Mutating a minibinder against a YigZ family protein

A lysine near the start of a helix is the landmark of this site on a YigZ family protein from Mycoplasma. The target sequence may be a single domain of that protein, and the binder is a helical minibinder of 67 residues. Nothing is measured in a lab: all structures and outcomes are computed.

Target: MFELIIKKSTFIAFAYEVTSKSQVSEINQELWKLHPKAKHICYAYLIFENGRLEEKGDDNSEPKGSAGIPLLNLLKIQKRQNIAVFVIRYFGGILLGKNKLPGAYIKTASGALKILDNKL

Starting binder: SEKERLEAILQILIRARLRLQLALFEMDDGDEEKGGEEEKEIEEIFGKILKILDKLISILEKILEEL

Here is the predicted structure of the unmutated complex.
Amino acid sequence: MFELIIKKSTFIAFAYEVTSKSQVSEINQELWKLHPKAKHICYAYLIFENGRLEEKGDDNSEPKGSAGIPLLNLLKIQKRQNIAVFVIRYFGGILLGKNKLPGAYIKTASGALKILDNKL
Amino acid sequence: SEKERLEAILQILIRARLRLQLALFEMDDGDEEKGGEEEKEIEEIFGKILKILDKLISILEKILEEL
């Protein structure tokens, strides 16, 4: 896992090797159980399944395009396959500027992806 | 082919957007204490550039759907 603290908000990222969309759903449910007080759990994945590339970016309740899409674009630019990345956010009482959210998600997820790469 | 060239341009724009998003985030780590009048101006310009990039990417994605 990789953790980033910005203006008292805590961002925690996990990266997983996954082979199906059902695995992503199971991880999402488990992360909500482990982090029931999280403000947001956002994620993205690229999965090669049945000869096709499946992709998704999920903003949860963040502003549209501010979390899941940046995470998906990060996976695409790094040419990832069979990877899901999740970012959990706890709001800390100080607002990030609306233009700063994508960068926070990108940086936190990048850290988790690097940690995953070191374990492979 | 025209489609392949437009796809390459789209990837350049998406990469530029991601790098600018990260750069904008990194500016906020800096010095809120030391007066940031010029930094705030740059930050606002980056925000406007991001909006233009979003529009360009959307238009190009629509064009590619028709090819």

Each mutant is made from, and compared with, the template, meaning the best design so far. Mutations are always in the binder.

1. Q: Arg15, in the binder's first helix, rests against the target's Ile77. What is the predicted binding verdict on lysine in place of Arg15?

A: Indifferent: no real change. Lysine also lies against Ile77, probably because its hydrocarbon stem serves as well as arginine's. The template stays.

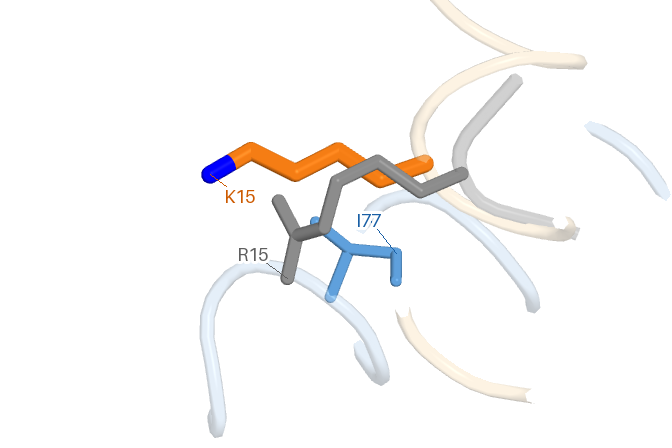
Lysine in place of Arg15 beside Ile77, with the old side chain gray, the new one orange and target residues blue. In every panel, a dashed line is a polar contact in that particular model; the text goes by what most predictions agree on, which may be fewer bonds.

2. Q: Phe25, in the same helix, covers the target's Ile6, Gly103, Ala104 and Lys107. Is methionine in place of Phe25 tolerated without loss of predicted affinity?

A: Yes, with predicted affinity about the same. Methionine covers the same patch, although the binder's Ile14 and Leu18 lose touch with the target's Asn73. A flexible, nonpolar chain can apparently stand in for the ring. Phenylalanine is kept.

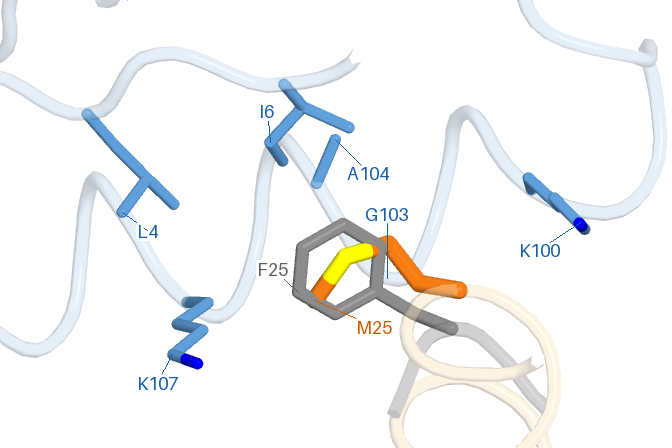
Methionine in place of Phe25, with the target's Ile6, Gly103, Ala104 and Lys107.

3. Q: Leu18, in the first helix, sits among the target's Asn73, Leu74, Ile77 and Ile106. Would a mutant with valine in place of Leu18 be expected to outcompete the template?

A: Yes, plausibly it would, and by a wide predicted margin. Valine keeps Asn73, Ile77 and Ile106 but no longer reaches Leu74. A shorter nonpolar side chain may let the helix settle more comfortably against the target. This mutant becomes the template.

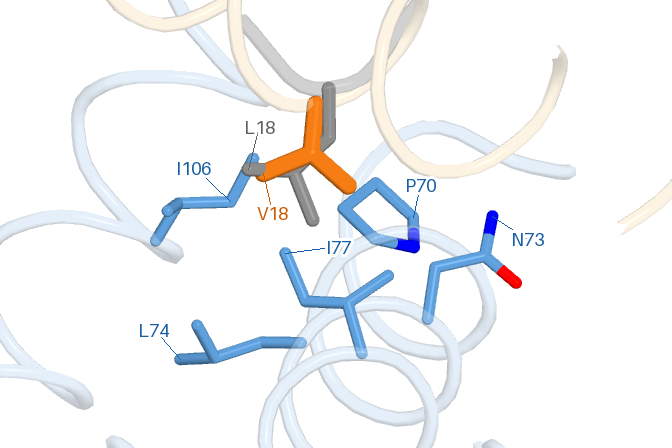
Valine in place of Leu18, with the target's Asn73, Leu74, Ile77 and Ile106.

4. Q: In this template, Arg15 leans on the target's Ile77 and also hydrogen-bonds to its backbone. How is lysine in place of Arg15 now predicted to affect complex formation?

A: It is predicted to leave complex formation unaffected. Lysine makes no such hydrogen bond and only grazes Ile77, which suggests that these contacts contribute little. Arginine remains.

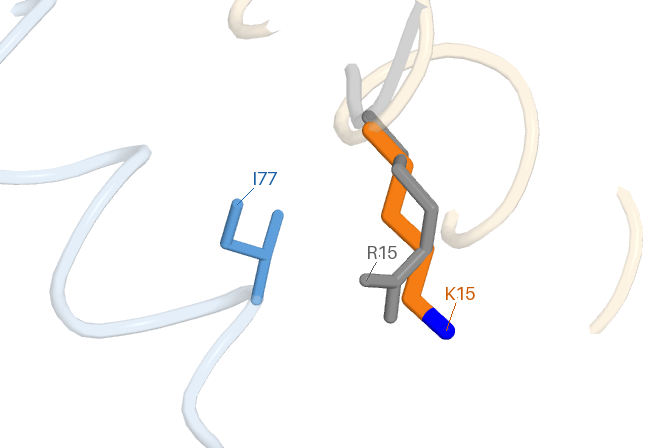
Lysine in place of Arg15, next to the target's Ile77.

5. Q: Gly47, in the binder's second helix, has no lasting contact with the target. Does asparagine in place of Gly47 weaken or strengthen the modelled grip?

A: Neither, the modelled grip is essentially unchanged. Asparagine just brushes the target's Asn99, probably too lightly to matter. The mutation is not carried forward.

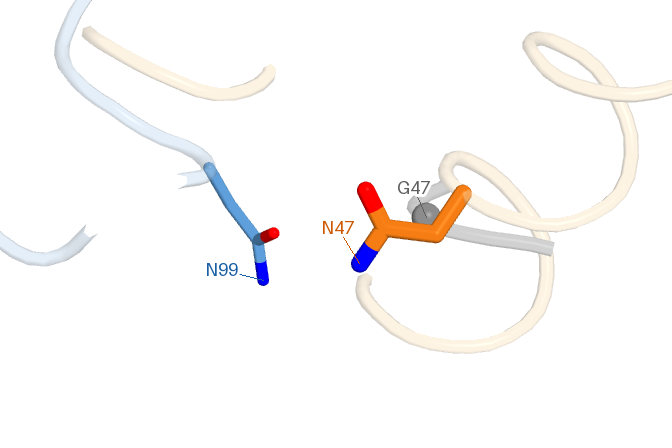
Asparagine in place of Gly47, near the target's Asn99.

6. Q: Phe25 still lies over the target's Ile6, Gly103, Ala104 and Lys107. Is a mutant with glutamine in place of Phe25 predicted to bind more strongly?

A: No, it is predicted to bind far more weakly. It cannot be placed reliably on the target, so its contacts are unknown. Glutamine is close to methionine in size, which points to its polar amide as a poor match for this largely nonpolar patch. The template stands.

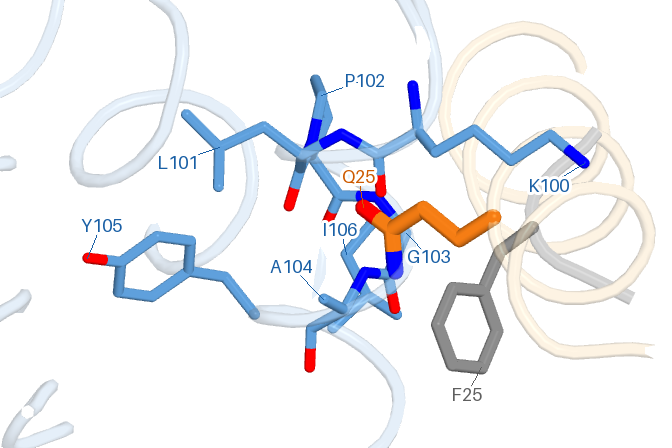
Glutamine in place of Phe25, laid onto the template's pose, with the target's Lys100, Gly103, Ala104 and Ile106.

7. Q: Glu43, in the second helix, forms a salt bridge with the target's Lys100. What is the predicted verdict on glutamine in place of Glu43?

A: Indifferent: predicted binding hardly moves. The neutral amide gives up the salt bridge and makes only slight contact with Lys100. The pairing seems dispensable, perhaps because the binder's Asp29 also pairs with that lysine in the template. Glutamate stays.

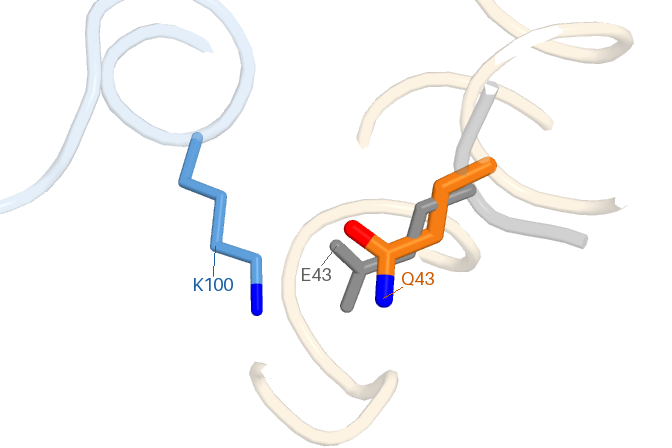
Glutamine in place of Glu43, beside the target's Lys100.

8. Q: Leu24, late in the first helix, makes a backbone hydrogen bond to the target's Lys100. Is tyrosine in place of Leu24 tolerated without loss of predicted affinity?

A: No, predicted affinity falls. Tyrosine keeps that bond and presses against the target's Asn99 and Lys100. The binder's Gln21 gains a hydrogen bond to the backbone of Asn99, while its Glu43 trades the Lys100 salt bridge for a hydrogen bond to Asn99. The ring may fit less well than leucine and disturb its neighbours, so added contacts need not mean a better design. Leucine is retained.

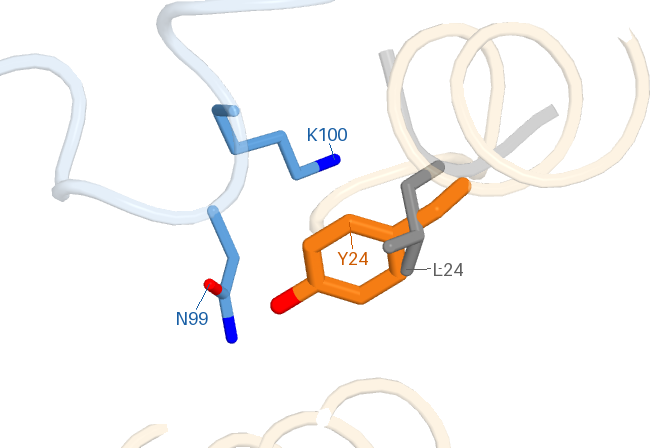
Tyrosine in place of Leu24, with the target's Asn99 and Lys100.

9. Q: Val18 nestles against the target's Asn73, Ile77 and Ile106. Would a mutant with serine in place of Val18 be expected to outcompete the template?

A: No, plausibly it would lose, and heavily. Serine scarcely reaches those residues. It is probably too small and too polar to fill the space between the target's isoleucines. Valine stays.

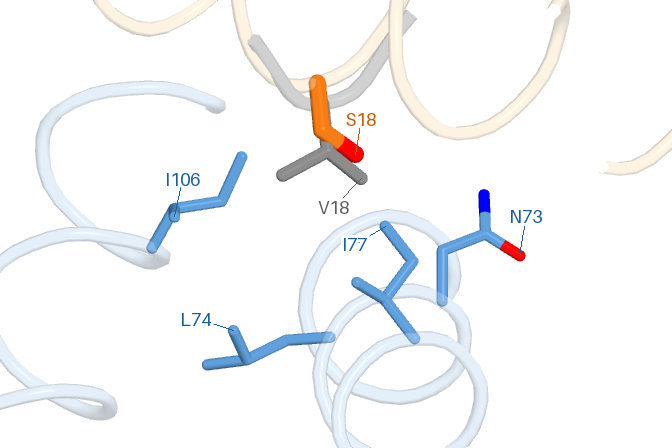
Serine in place of Val18, with the target's Asn73, Leu74, Ile77 and Ile106.

10. Q: Leu24 meets the target's Lys100 through a backbone hydrogen bond. What is the predicted effect of valine in place of Leu24 on complex formation?

A: Complex formation is predicted to be strongly disfavoured, and no dependable bound arrangement emerges. Valine could offer the same backbone bond, so the template's contacts do not explain this. Its branching next to the backbone may suit this stretch of helix less well than leucine's shape does. The template is unchanged.

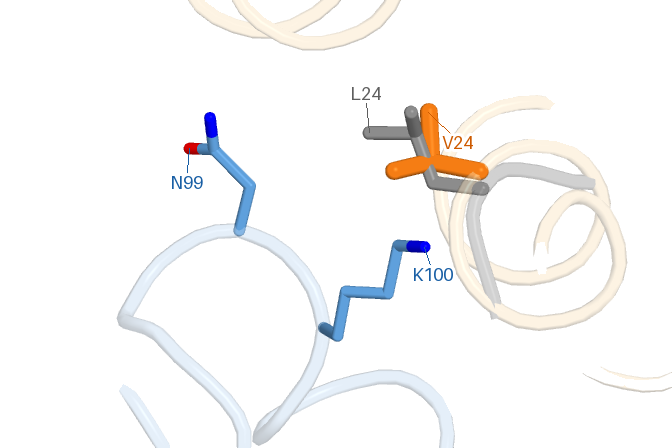
Valine in place of Leu24, with the target's Asn99 and Lys100.

11. Q: Asp29, in the loop between the binder's helices, forms salt bridges with the target's Lys7 and Lys100. Does glutamate in place of Asp29 weaken or strengthen the predicted grip?

A: Neither, the predicted grip is much the same. Glutamate finds no lasting partner, and the binder's Met27 loses its backbone hydrogen bond to Lys100. However, the neighbouring Asp28 takes over the salt bridges to Lys7 and Lys100, so the acidic loop seems able to compensate. Asp29 is kept.

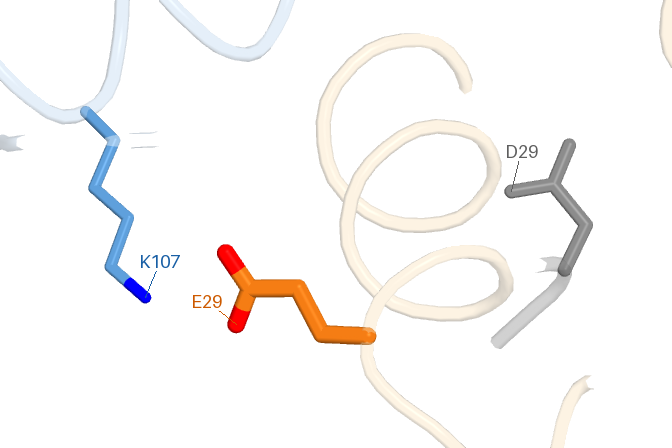
Glutamate in place of Asp29, with the old binder laid onto the new pose and the target's Lys107 drawn.

12. Q: Val18 touches the target's Asn73, Ile77 and Ile106. Is a mutant with glutamate in place of Val18 predicted to bind more strongly?

A: No, predicted binding is far weaker, and the position of the binder becomes uncertain. Burying a carboxylate between isoleucines would strip it of water without supplying an opposite charge, which is the likely cost. The mutation is dropped.

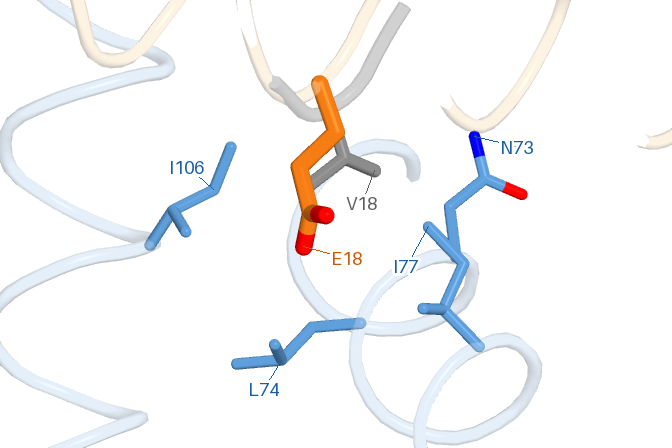
Glutamate in place of Val18, with the target's Asn73, Leu74, Ile77 and Ile106.

13. Q: The backbone of Leu24 hydrogen-bonds to the target's Lys100. What is the predicted binding verdict on alanine in place of Leu24?

A: Unfavourable: weaker predicted binding. Alanine only skims the target's Asn99 and Lys100. The binder's Phe25 gains contact with Lys100, but its Asp29 loses the salt bridges to the target's Lys7 and Lys100. Since larger and smaller replacements both fare worse, leucine's particular shape may support the end of the helix and the adjoining loop. It stays.

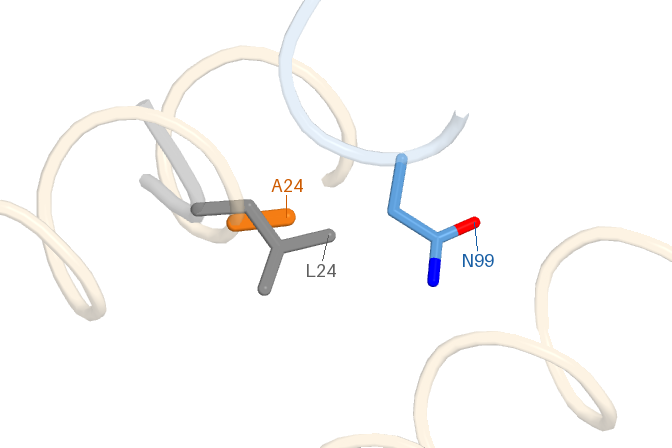
Alanine in place of Leu24, near the target's Asn99.

14. Q: The ring of Phe25 contacts the target's Ile6, Gly103, Ala104 and Lys107. Is tryptophan in place of Phe25 tolerated without loss of predicted affinity?

A: No, predicted affinity drops sharply, and no trustworthy complex is obtained. The double ring is probably too bulky for a space that accepts phenylalanine or methionine, so nonpolar character alone seems insufficient. Phenylalanine remains.

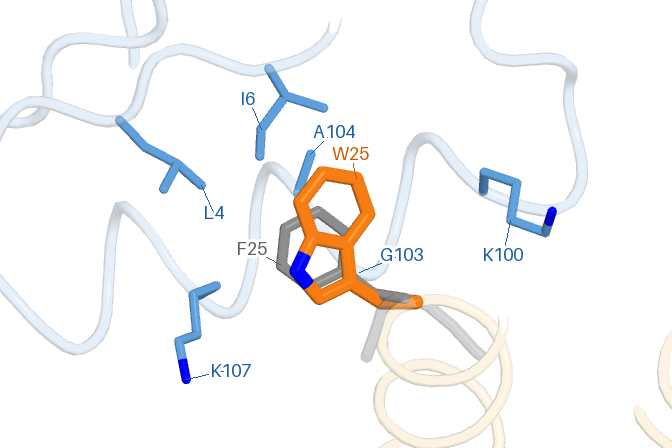
Tryptophan in place of Phe25, with the target's Ile6, Gly103, Ala104 and Lys107.

15. Q: Arg15 lies along the target's Ile77 and hydrogen-bonds to its backbone. Would a mutant with leucine in place of Arg15 be expected to outcompete the template?

A: Plausibly not; they look evenly matched. Leucine rests on Ile77 without the hydrogen bond, and elsewhere the binder's Asp29 loses its salt bridge to the target's Lys100. Position 15 apparently needs neither that hydrogen bond nor a positive charge. The template stays.

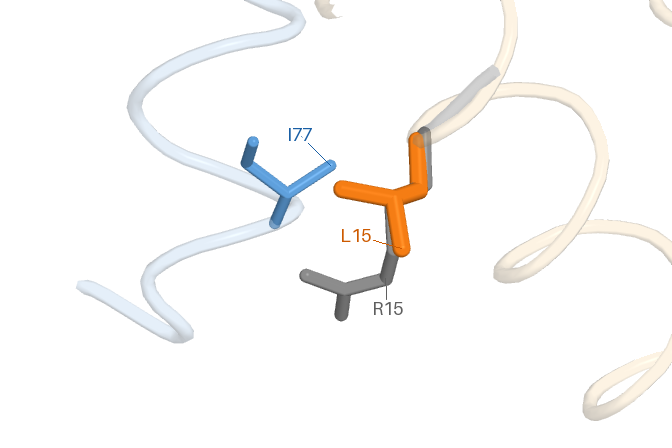
Leucine in place of Arg15, beside the target's Ile77.

16. Q: Leu24 has its backbone hydrogen bond to the target's Lys100. How is aspartate in place of Leu24 predicted to affect complex formation?

A: Complex formation is predicted to be strongly disfavoured, with no reliable placement of the binder. A nearby lysine might seem to invite an acid, but aspartate is short, charged and a poor helix former. It probably cannot provide the nonpolar support that leucine does. Leucine is kept.

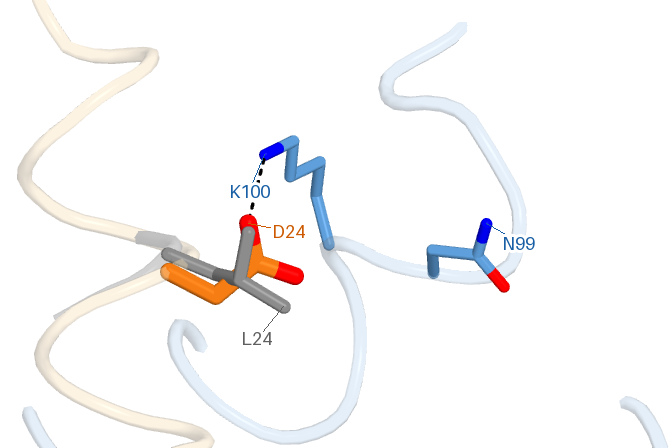
Aspartate in place of Leu24, with the target's Asn99 and Lys100.

17. Q: Glu26, at the end of the first helix, forms a salt bridge with the target's Lys107. Does glutamine in place of Glu26 weaken or strengthen the modelled grip?

A: Neither, the modelled grip is about equal. Glutamine makes no persistent target contact, while the binder's Gln11 gains a hydrogen bond to the backbone of the target's Lys76. The salt bridge may be worth little, as is common for exposed pairs, or the new bond may offset its loss. Glutamate stays.

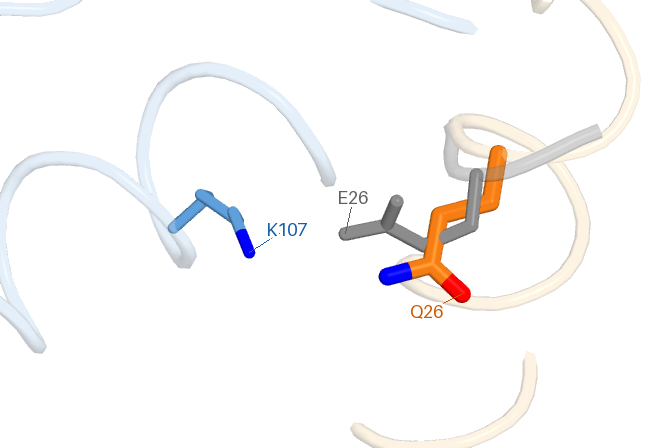
Glutamine in place of Glu26, near the target's Lys107.

18. Q: Ile14, in the first helix, sits against the target's Asn73 and Ile77. Is a mutant with leucine in place of Ile14 predicted to bind more strongly?

A: Yes, it is predicted to bind far more strongly. Leucine leaves Ile77, lies against the target's Asn73 and Lys76, and makes a backbone hydrogen bond to Asn73. The binder also gains hydrogen bonds from Gln11 to the backbone of Lys76 and from Arg17 to Asn73, and its Leu22 reaches the target's Gly103. Moving the side chain's branch away from the backbone may let the whole helix seat better. This mutant becomes the template.

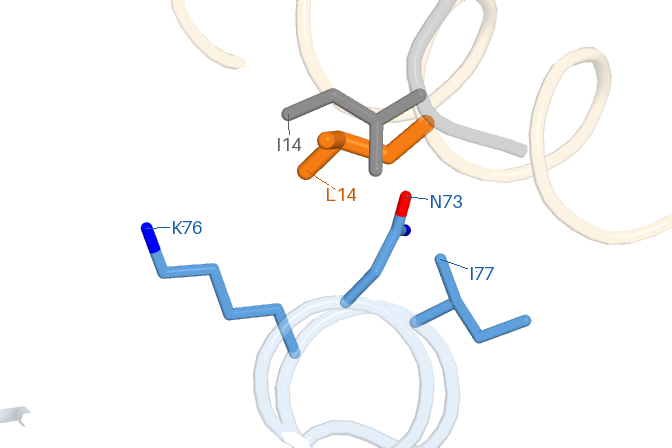
Leucine in place of Ile14, with the target's Asn73, Lys76 and Ile77.

The best design overall carries valine in place of Leu18 and leucine in place of Ile14. It is predicted to bind far better than the starting binder, and its interface is modelled with confidence.

Final binder: SEKERLEAILQILLRARVRLQLALFEMDDGDEEKGGEEEKEIEEIFGKILKILDKLISILEKILEEL

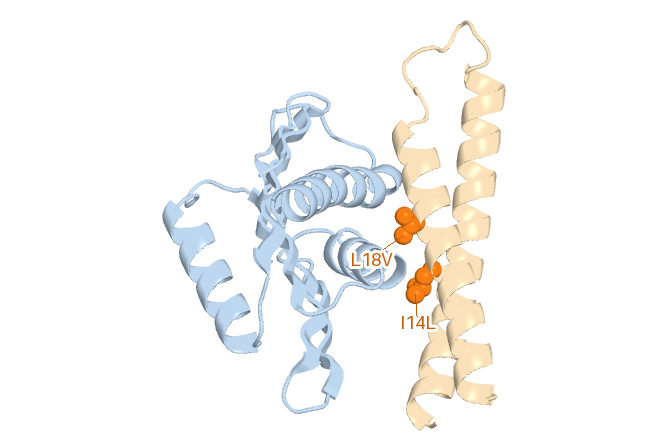
The whole final complex, with the target pale blue, the binder pale orange and the side chains that differ from the start as orange spheres.

For this target, the predictions favour a binder helix with closely sized nonpolar side chains. They prefer leucine to isoleucine at binder position 14, against the target's Asn73 and Lys76. At position 18, facing the target's Asn73, Ile77 and Ile106, they favour valine well above leucine, serine or glutamate. At position 25, over the target's Ile6, Gly103, Ala104 and Lys107, they favour phenylalanine, with methionine comparable in the starting design. Leucine at position 24 beats every replacement tried, though its contacts do not fully explain why. The binder's Gln21 and Leu22 complete the packing around the target's Ile106 but are untested.

The predictions are more permissive at binder positions 15, 26, 29, 43 and 47. Acidic residues there pair with the target's Lys7, Lys100 and Lys107, but none of those mutated proves essential on its own. What the predictions advise against is a polar or charged side chain at position 18, a polar or oversized one at position 25, and tyrosine, valine, alanine or aspartate at position 24.